Mutating a helical minibinder against ribosomal protein bS6

The target was small ribosomal subunit protein bS6 from Erysipelotrichaceae, represented by this sequence: MNKYELMYIVNVNLDDAETAETIERMHAILTDNGATIDKVDEWGLREFAYEINFQKQGYYVVTTFTSGPEAVSEFRRLARINKRLVRHMIVRLDREN

The starting binder had 82 residues: PSLPEQMEERMQRVERVIERGEEVAERLGLDEVHRINRRMMRILIAVLFLPGSLERKRREFERKKRELTRLADRVEEILAEQ

Computed backbone of the complex, before any changes:
């Protein structure tokens, strides 16, 4: 079990309900594959430093979770094909003894 | 490709390097790669909060982009040594 930090950006062409649903579904991928969500920071709408697909903003979420490798692999696989996500990244955090 | 498209392509490279680096580093215990990747992620997040005039925003973004490129190159160098 390792601790990870996930950042992802949800497309701004969604209404509030669709955004909340997308966040729920992305976190469910983690928990369905054995992860424990440690913290969720919804940073909300932020302007990009450059335009992506003719859009200047995205909805930012930073999530810290604890899991084995299966949850990370499955999240990456599904996030790549999710048209509602602009970007995602997962980095392993240092372990505290 | 347009300037925004060129910038997106460069950032997509950084994202792929982070992912590949995390996969290899987790398998082989390469703690330096995890540390470099965390720094890259923090820099990417900081780009979101660039304040100030348009000229300052462009200059800061270009500086952060260059640092990301150097860090990504360093990760790939470490991976090639394995």
């Amino acid at each position: 079990m390792n601790k990870y930090e996930l950042m992802y950006i949800v497309n701004v062409n969604l209404d509030d309900a669709e955004t909340a649903e997308t966040i729920e579904r992305m976190h469910a991928i983690l928990t369905d594959n054995g992860a424990t969500i440690d913290k969720v920071d919804e940073w909300g709408l932020r302007e990009f430093a450059y335009e992506i697909n003719f859009q200047k903003q995205g909805y930012y979420v930073v999530t810290t979770f604890t899991s084995g490798p299966e949850a990370v692999s499955e999240f990456r696989r599904l996030a790549r094909i999710n048209k509602r996500l602009v970007r995602h990244m997962i980095v392993r955090l240092d372990r505290e003894n | 490709p347009s300037l925004p498209e060129q910038m997106e392509e460069r950032m997509q490279r950084v994202e792929r390097v982070i992912e590949r680096g995390e996969e290899v580093a987790e398998r082989l215990g390469l703690d330096e790669v995890h540390r470099i990747n965390r720094r890259m992620m923090r820099i990417l997040i900081a780009v979101l909060f660039l304040p100030g005039s348009l000229e300052r925003k462009r200059r800061e973004f270009e500086r952060k982009k260059r640092e990301l490129t150097r860090l990504a190159d360093r990760v790939e160098e470490i991976l090639a040594e394995q």

The site lay across the target's strands around Met89, Val91 and Arg92, extending to a loop bearing Tyr50 and a helix bearing Arg76. The binder met it mainly with its first two helices. All structures and changes in binding described here came from computation, and none was measured. Each round was built on and compared with the reference, the best design so far, and its mutations were carried forward only if it improved on that design.

1. Glu8→Ala and Ile18→Gln, both in the binder's helix 1, weakened predicted binding. Glu8 had hydrogen-bonded to target Tyr50 and formed a salt bridge with target Arg87, and alanine could do neither. Gln18 settled against target Met89 and bonded to the backbone of target Ile90, but these new contacts were apparently insufficient compensation.

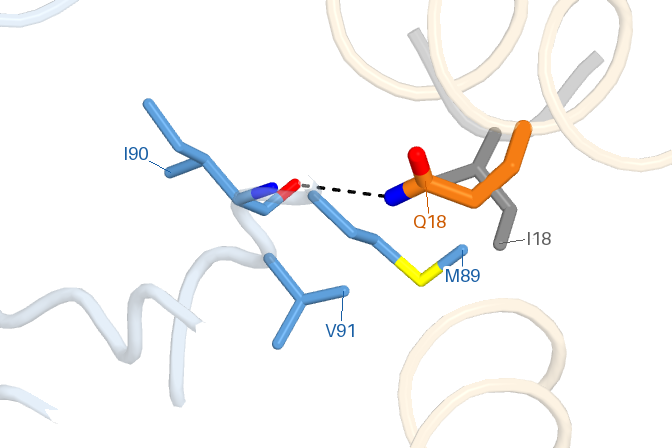
Ile18→Gln beside target Met89, Ile90 and Val91, with the old side chain gray, the new one orange and target residues blue. The close-ups each come from a single predicted structure, whose polar contacts are dashed; the description keeps to bonds found in a majority of the models.

2. With Glu8→Ser and Glu26→Ala, predicted binding was about the same. Both helix 1 positions lost their contacts, including the hydrogen bond from Glu26 to target Tyr4. The binder also shifted, and its Met7 and Met11 left target Tyr50. The contacts did not explain why this cost so little.

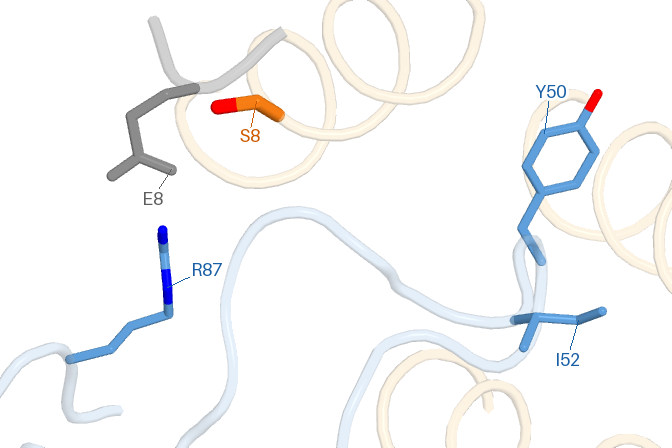
Glu8→Ser with target Tyr50, Ile52 and Arg87.

3. Glu26→Lys and His34→Phe made predicted binding far weaker. Lys26 gave up target Tyr4 and only grazed target Pro69. In helix 2, Phe34 still lay against target Arg92 but lacked histidine's hydrogen bond to it. That loss, or a positive charge placed near the arginine, may have been responsible.

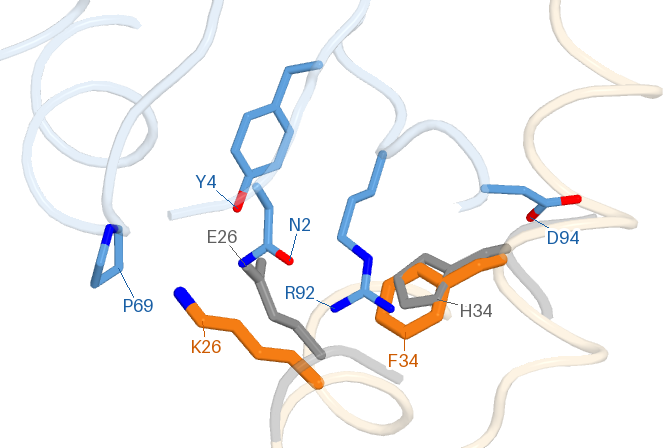
Glu26→Lys and His34→Phe with target Tyr4, Pro69 and Arg92.

4. Pro4→Arg with Leu48→Arg gave weaker predicted binding. Position 4 stayed at the fringe of the interface. Leu48, in helix 2, had rested on target Tyr60; arginine added a hydrogen bond to it but came close to target Arg87, where repulsion plausibly outweighed the gain. Binder Glu8 also lost its hydrogen bond to target Tyr50.

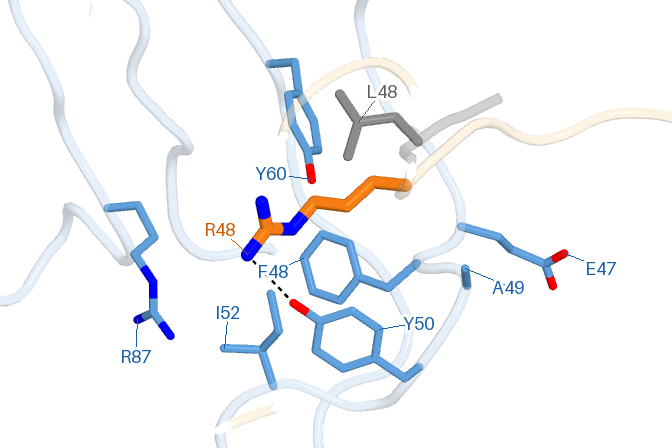
Leu48→Arg with target Ile52, Tyr60 and Arg87.

5. After Glu19→Asp and Arg38→Asn, predicted binding was weaker. Asp19 kept the salt bridge to target Arg80 and added one to target Arg76. The likelier cost lay in helix 2, where Arg38 had stretched along target Val91 and Leu93 to pair with target Asp94. The short, neutral asparagine offered only a hydrogen bond to the backbone of target Arg92.

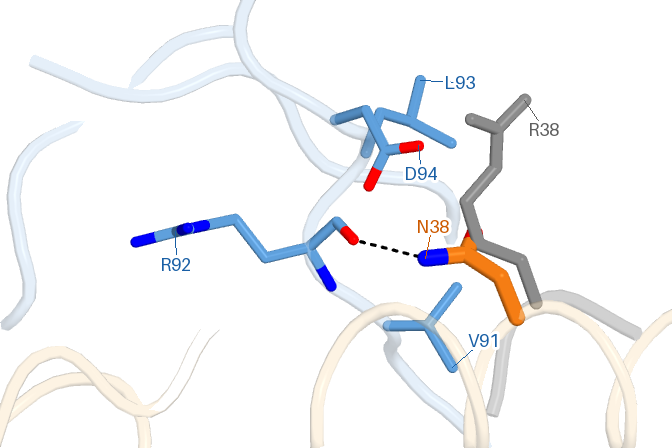
Arg38→Asn with target Val91, Arg92, Leu93 and Asp94.

6. Glu8→Val and Glu26→Arg weakened predicted binding. The glutamates' hydrogen bonds to target Tyr50 and Tyr4 disappeared, as did the Glu8 salt bridge to target Arg87. Round 2 had tolerated losing both acids, so the replacements probably mattered, and positive charge at position 26 was a feature shared with round 3.

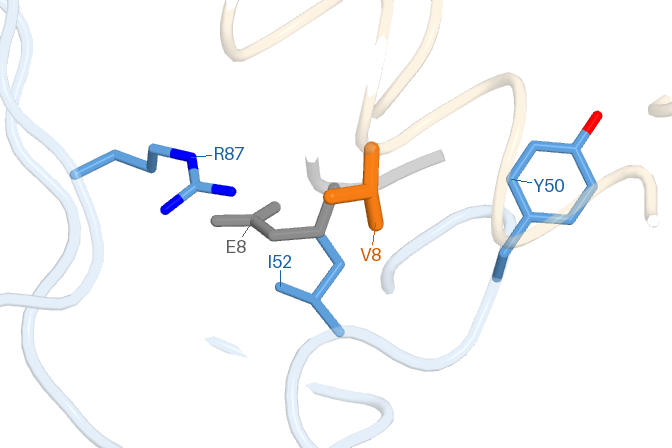
Glu8→Val with target Tyr50, Ile52 and Arg87.

7. Pro4→Arg and His34→Asp left predicted binding essentially unchanged. In a shifted pose, Arg4 reached target Asn53 and Phe54, while Asp34 stayed against target Arg92 and paired with target Arg95. Binder Glu22 gained a salt bridge to target Arg76, but binder Met7 and Glu8 came away from target Tyr50. Gains and losses seemed to cancel.

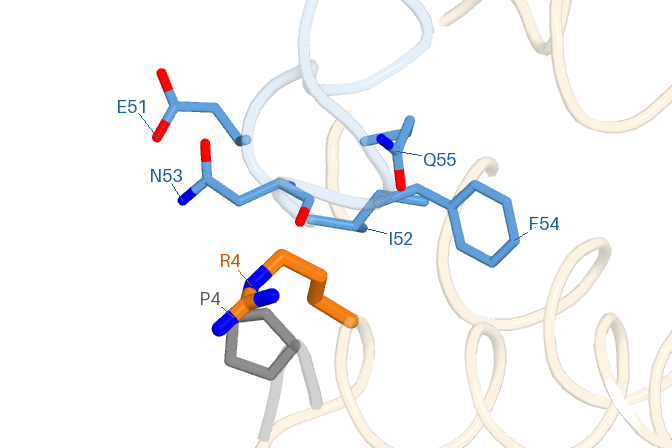
Pro4→Arg with target Glu51, Asn53 and Phe54.

8. Combining Glu8→Arg with Glu22→Asn gave weaker predicted binding. Arg8 still touched target Tyr50, but without the hydrogen bond or the salt bridge to target Arg87. Further along helix 1, Asn22 left target Val91 and bonded to the target backbone at Ile90 instead of Arg92. Either mutation could have caused the decline.

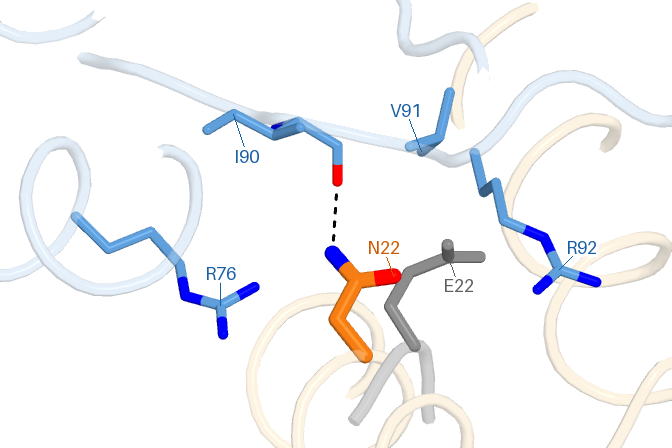
Glu22→Asn with target Ile90, Val91 and Arg92.

9. Glu22→Asp and Leu48→Ile made little difference to predicted binding. Asp22 traded target Val91 and the Arg92 backbone for a salt bridge to target Arg76. Ile48 remained on target Tyr60 and also met target Arg46. Preserving an acid and a hydrophobic side chain probably made these exchanges tolerable.

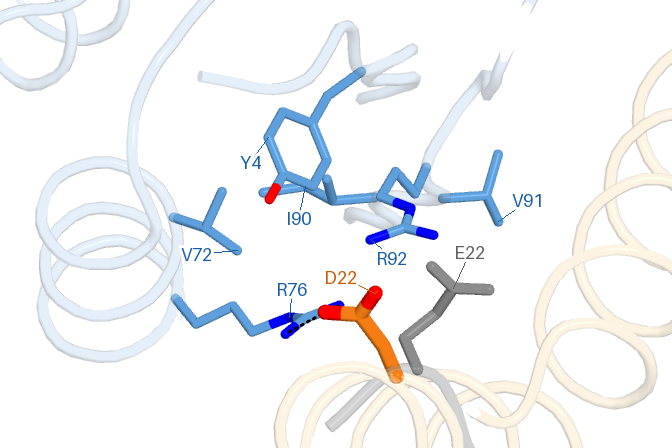
Glu22→Asp with target Arg76, Val91 and Arg92.

10. With His34→Met and Arg38→Met, predicted binding was weaker. The binder adopted a different pose, with Met38 against target Glu5, Met7, Met89 and Val91, and Met34 hardly engaged. The new packing apparently did not replace the hydrogen bond to target Arg92 and the salt bridge to target Asp94, though the rearrangement made attribution uncertain.

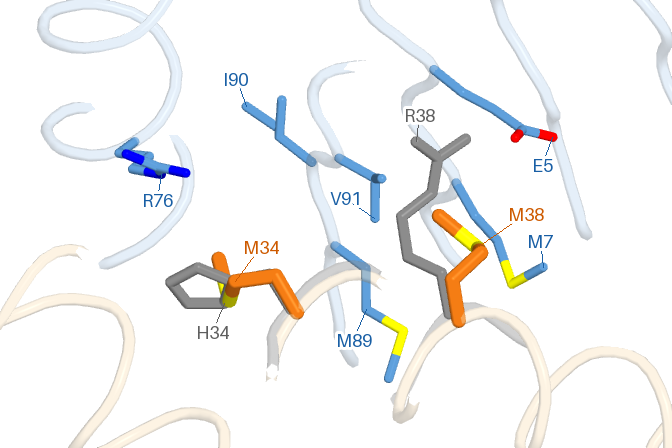
Arg38→Met and His34→Met with target Glu5, Met7, Met89 and Val91, the old binder superimposed on the new pose.

11. Pro4→Glu and Met11→Ile made predicted binding far stronger, and this design became the reference. Glu4 lay against target Tyr50, which proline had only brushed. Ile11 kept methionine's contact with that ring and added target Arg87. Binder Arg35 and Arg38 also gained salt bridges to target Asp94 and Glu5, respectively. A better fit of helix 1 around the tyrosine was a plausible cause, although neither mutation was tested alone.

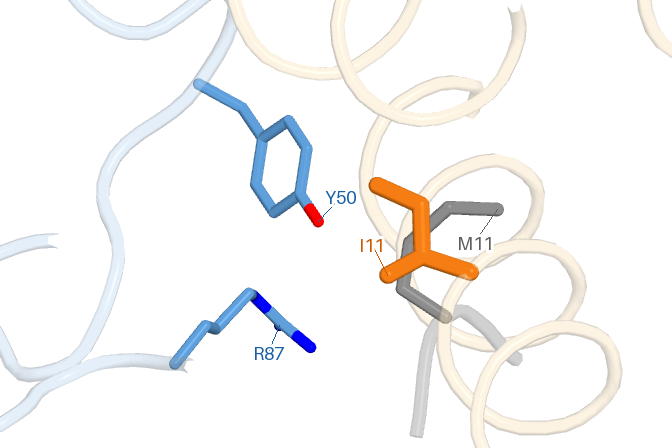
Met11→Ile with target Tyr50 and Arg87.

12. Phe49→Gln with Leu54→Arg gave stronger predicted binding, and both were carried forward. Phe49, in helix 2, had spread over target Ile9, Arg46, Glu47, Phe48 and Tyr60. Glutamine kept the tyrosine contact and hydrogen-bonded to the arginine, while binder Ile45 and Leu48 gained target Trp43 and Tyr50, respectively. A slimmer polar side chain may have suited this partly charged edge. Position 54, in helix 3, had no lasting target contact before or after, but an indirect contribution remained possible.

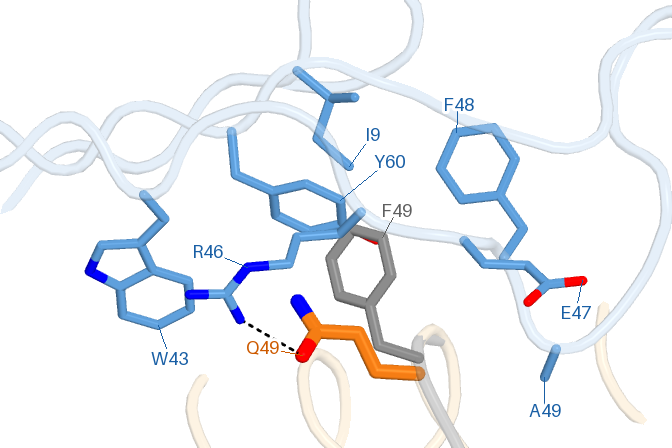
Phe49→Gln with target Ile9, Trp43, Arg46 and Tyr60.

13. Met41→Lys and Leu44→Ala strengthened predicted binding and joined the reference. Lys41 kept methionine's contacts with target Met89 and Val91 and formed a salt bridge with target Glu5. Its hydrocarbon stem and charged tip seemed well matched to a hydrophobic patch bordered by an acid. Ala44 still touched target Met89, and its smaller size may also have helped helix 2 settle.

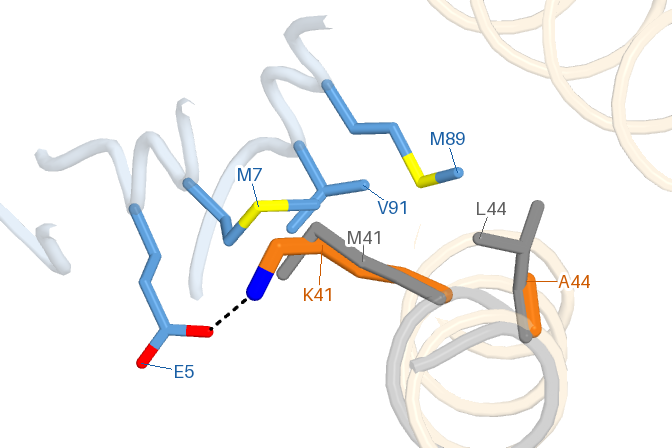
Met41→Lys and Leu44→Ala with target Glu5, Met7, Met89 and Val91.

14. After Leu50→Lys and Lys57→Met, predicted binding was weaker. Binder position 50, in a loop, only skimmed target Ala49 with either side chain. In helix 3, Met57 stayed against that alanine but could not donate lysine's hydrogen bond to its backbone, the most visible candidate for the loss.

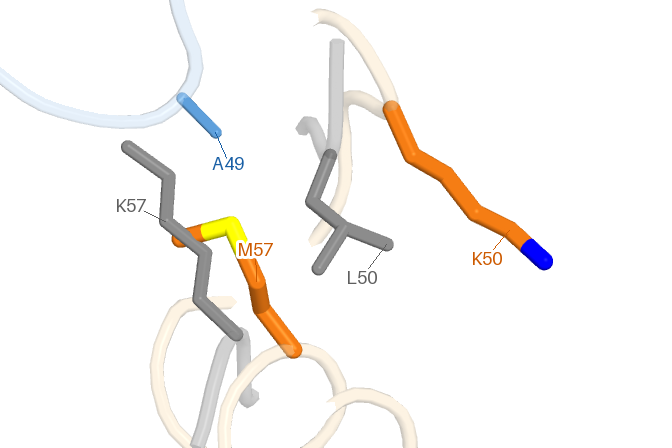
Leu50→Lys and Lys57→Met with target Ala49.

15. Arg35→Lys and Leu48→Ile left predicted binding much as it was. Arg35 by then had only a marginal contact with target Asp94 to lose. Ile48 leaned on target Phe48 instead of Tyr50 and Arg87, but the main-chain hydrogen bond to target Ala49 survived, perhaps keeping this end of helix 2 in place.

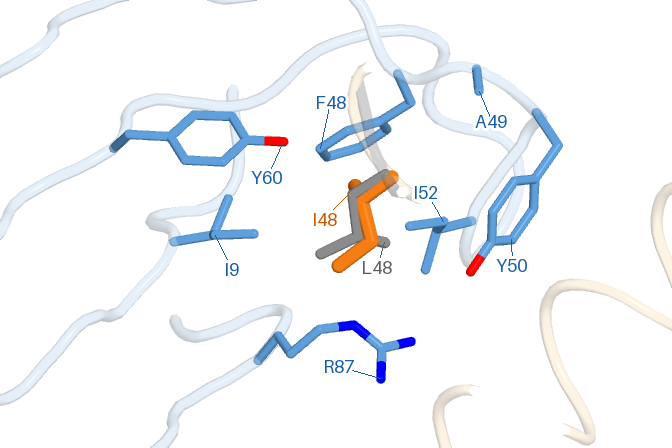
Leu48→Ile with target Phe48, Ala49, Tyr50 and Arg87.

16. Lys41→Tyr with Pro51→Ser produced no clear change in predicted binding. Tyr41 replaced the salt bridge to target Glu5 with a hydrogen bond and covered target Met7 as well as Met89 and Val91, apparently an even trade. Binder position 51, in the loop, remained off the interface.

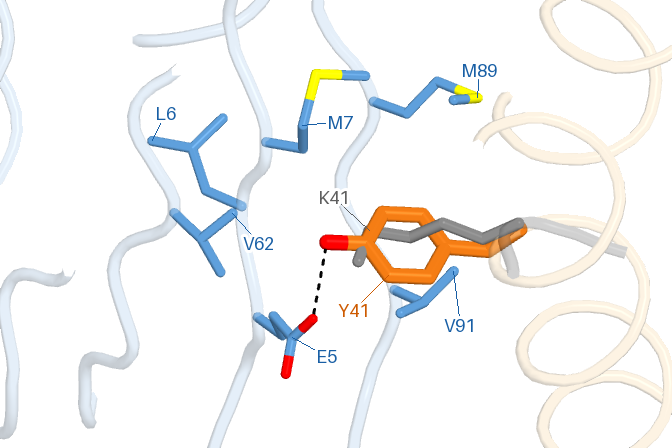
Lys41→Tyr with target Glu5, Met7, Met89 and Val91.

17. When Glu19→Asp accompanied Lys41→Tyr, predicted binding stayed level with the reference. Tyr41 repeated its contacts from round 16. Where Glu19 had simply rested against target Arg76, Asp19 formed salt bridges to target Arg76 and Arg80, yet the added charge pairing brought no evident net benefit.

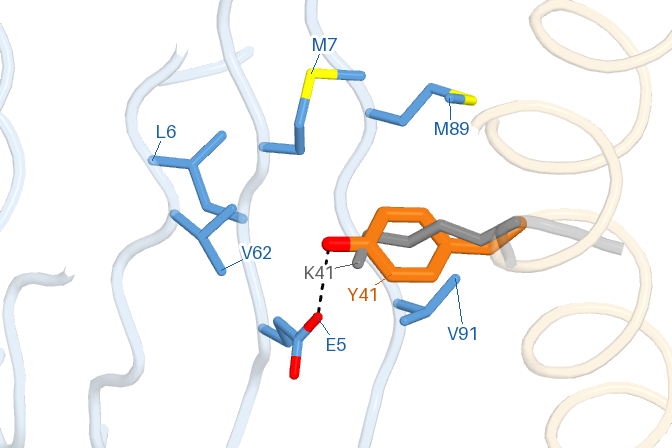
Lys41→Tyr and the target patch around Glu5, Met7, Met89 and Val91.

18. His34→Trp and Leu50→Val gave similar predicted binding to the reference. Trp34 kept histidine's contact with target Arg92 and extended to target Arg95, while Val50 remained peripheral. Binder Glu26 replaced binder Asp31 as the salt-bridge partner of target Arg92. The tolerance of a large ring here suggested that aromatic bulk alone did not explain round 3.

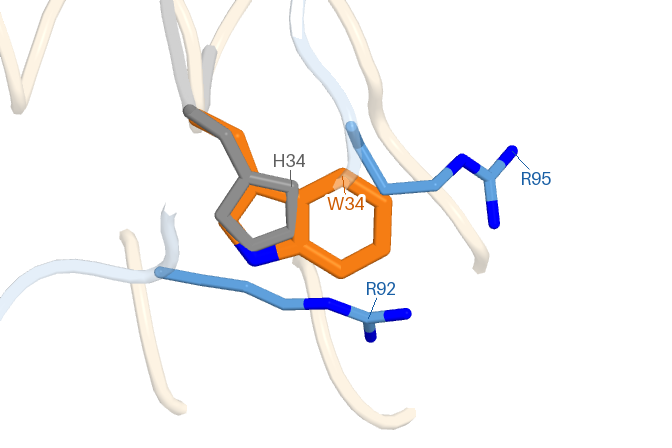
His34→Trp with target Arg92 and Arg95.

19. With Glu26→Ile and Gln49→Asn, predicted binding was about the same. Ile26 exchanged hydrogen bonds to target Asn2 and Tyr4 for nonpolar contact with that tyrosine. Asn49 stayed against target Tyr60 and added a hydrogen bond to it. As in round 2, an acid at position 26 appeared dispensable.

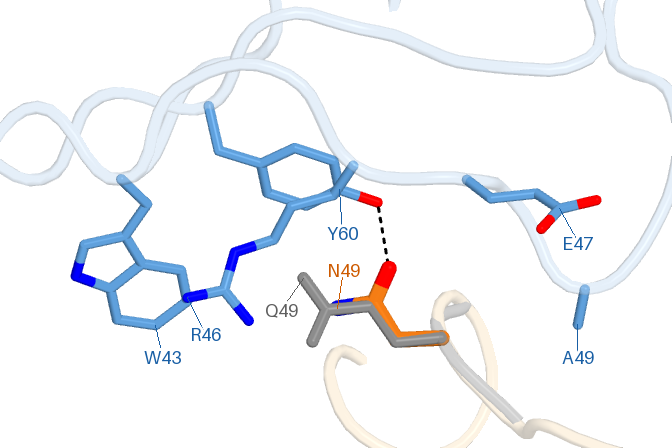
Gln49→Asn with target Trp43, Arg46 and Tyr60.

The best design came from round 13 and carried Pro4→Glu, Met11→Ile, Met41→Lys, Leu44→Ala, Phe49→Gln and Leu54→Arg. Its predicted binding was far stronger than that of the starting binder, and its interface was modelled with confidence.

Its sequence was: PSLEEQMEERIQRVERVIERGEEVAERLGLDEVHRINRRMKRIAIAVLQLPGSRERKRREFERKKRELTRLADRVEEILAEQ

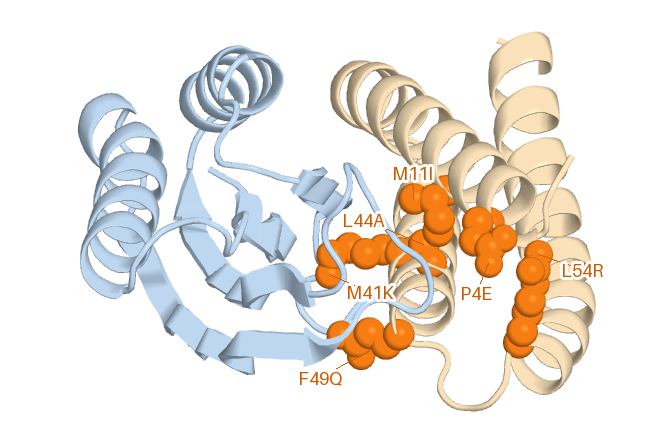
The final complex, with the target pale blue, the binder pale orange and side chains that differ from the start as orange spheres.

The predictions favored an acidic helix 1 facing the target's Tyr50 and arginines. Binder Glu4, Met7 and Glu8 gathered around that tyrosine, binder Glu8, Ile11 and Glu15 met target Arg87, and binder Glu22 reached the backbone of target Arg92. On helix 2, they favored side chains that could cover hydrophobic surface and end in a polar contact: Arg38 toward target Asp94, and lysine or tyrosine at 41 toward target Glu5. Beyond these, the preferred pattern was alanine at 44, leucine or isoleucine at 48, an amide at 49, and Lys57 bonded to the backbone of target Ala49.

The predictions argued against positive charge at binder positions 8, 26 and 48, and against replacing Arg38 or Lys57 with the neutral residues tried. Because mutations always came in pairs, each of these preferences remained an inference about the individual position.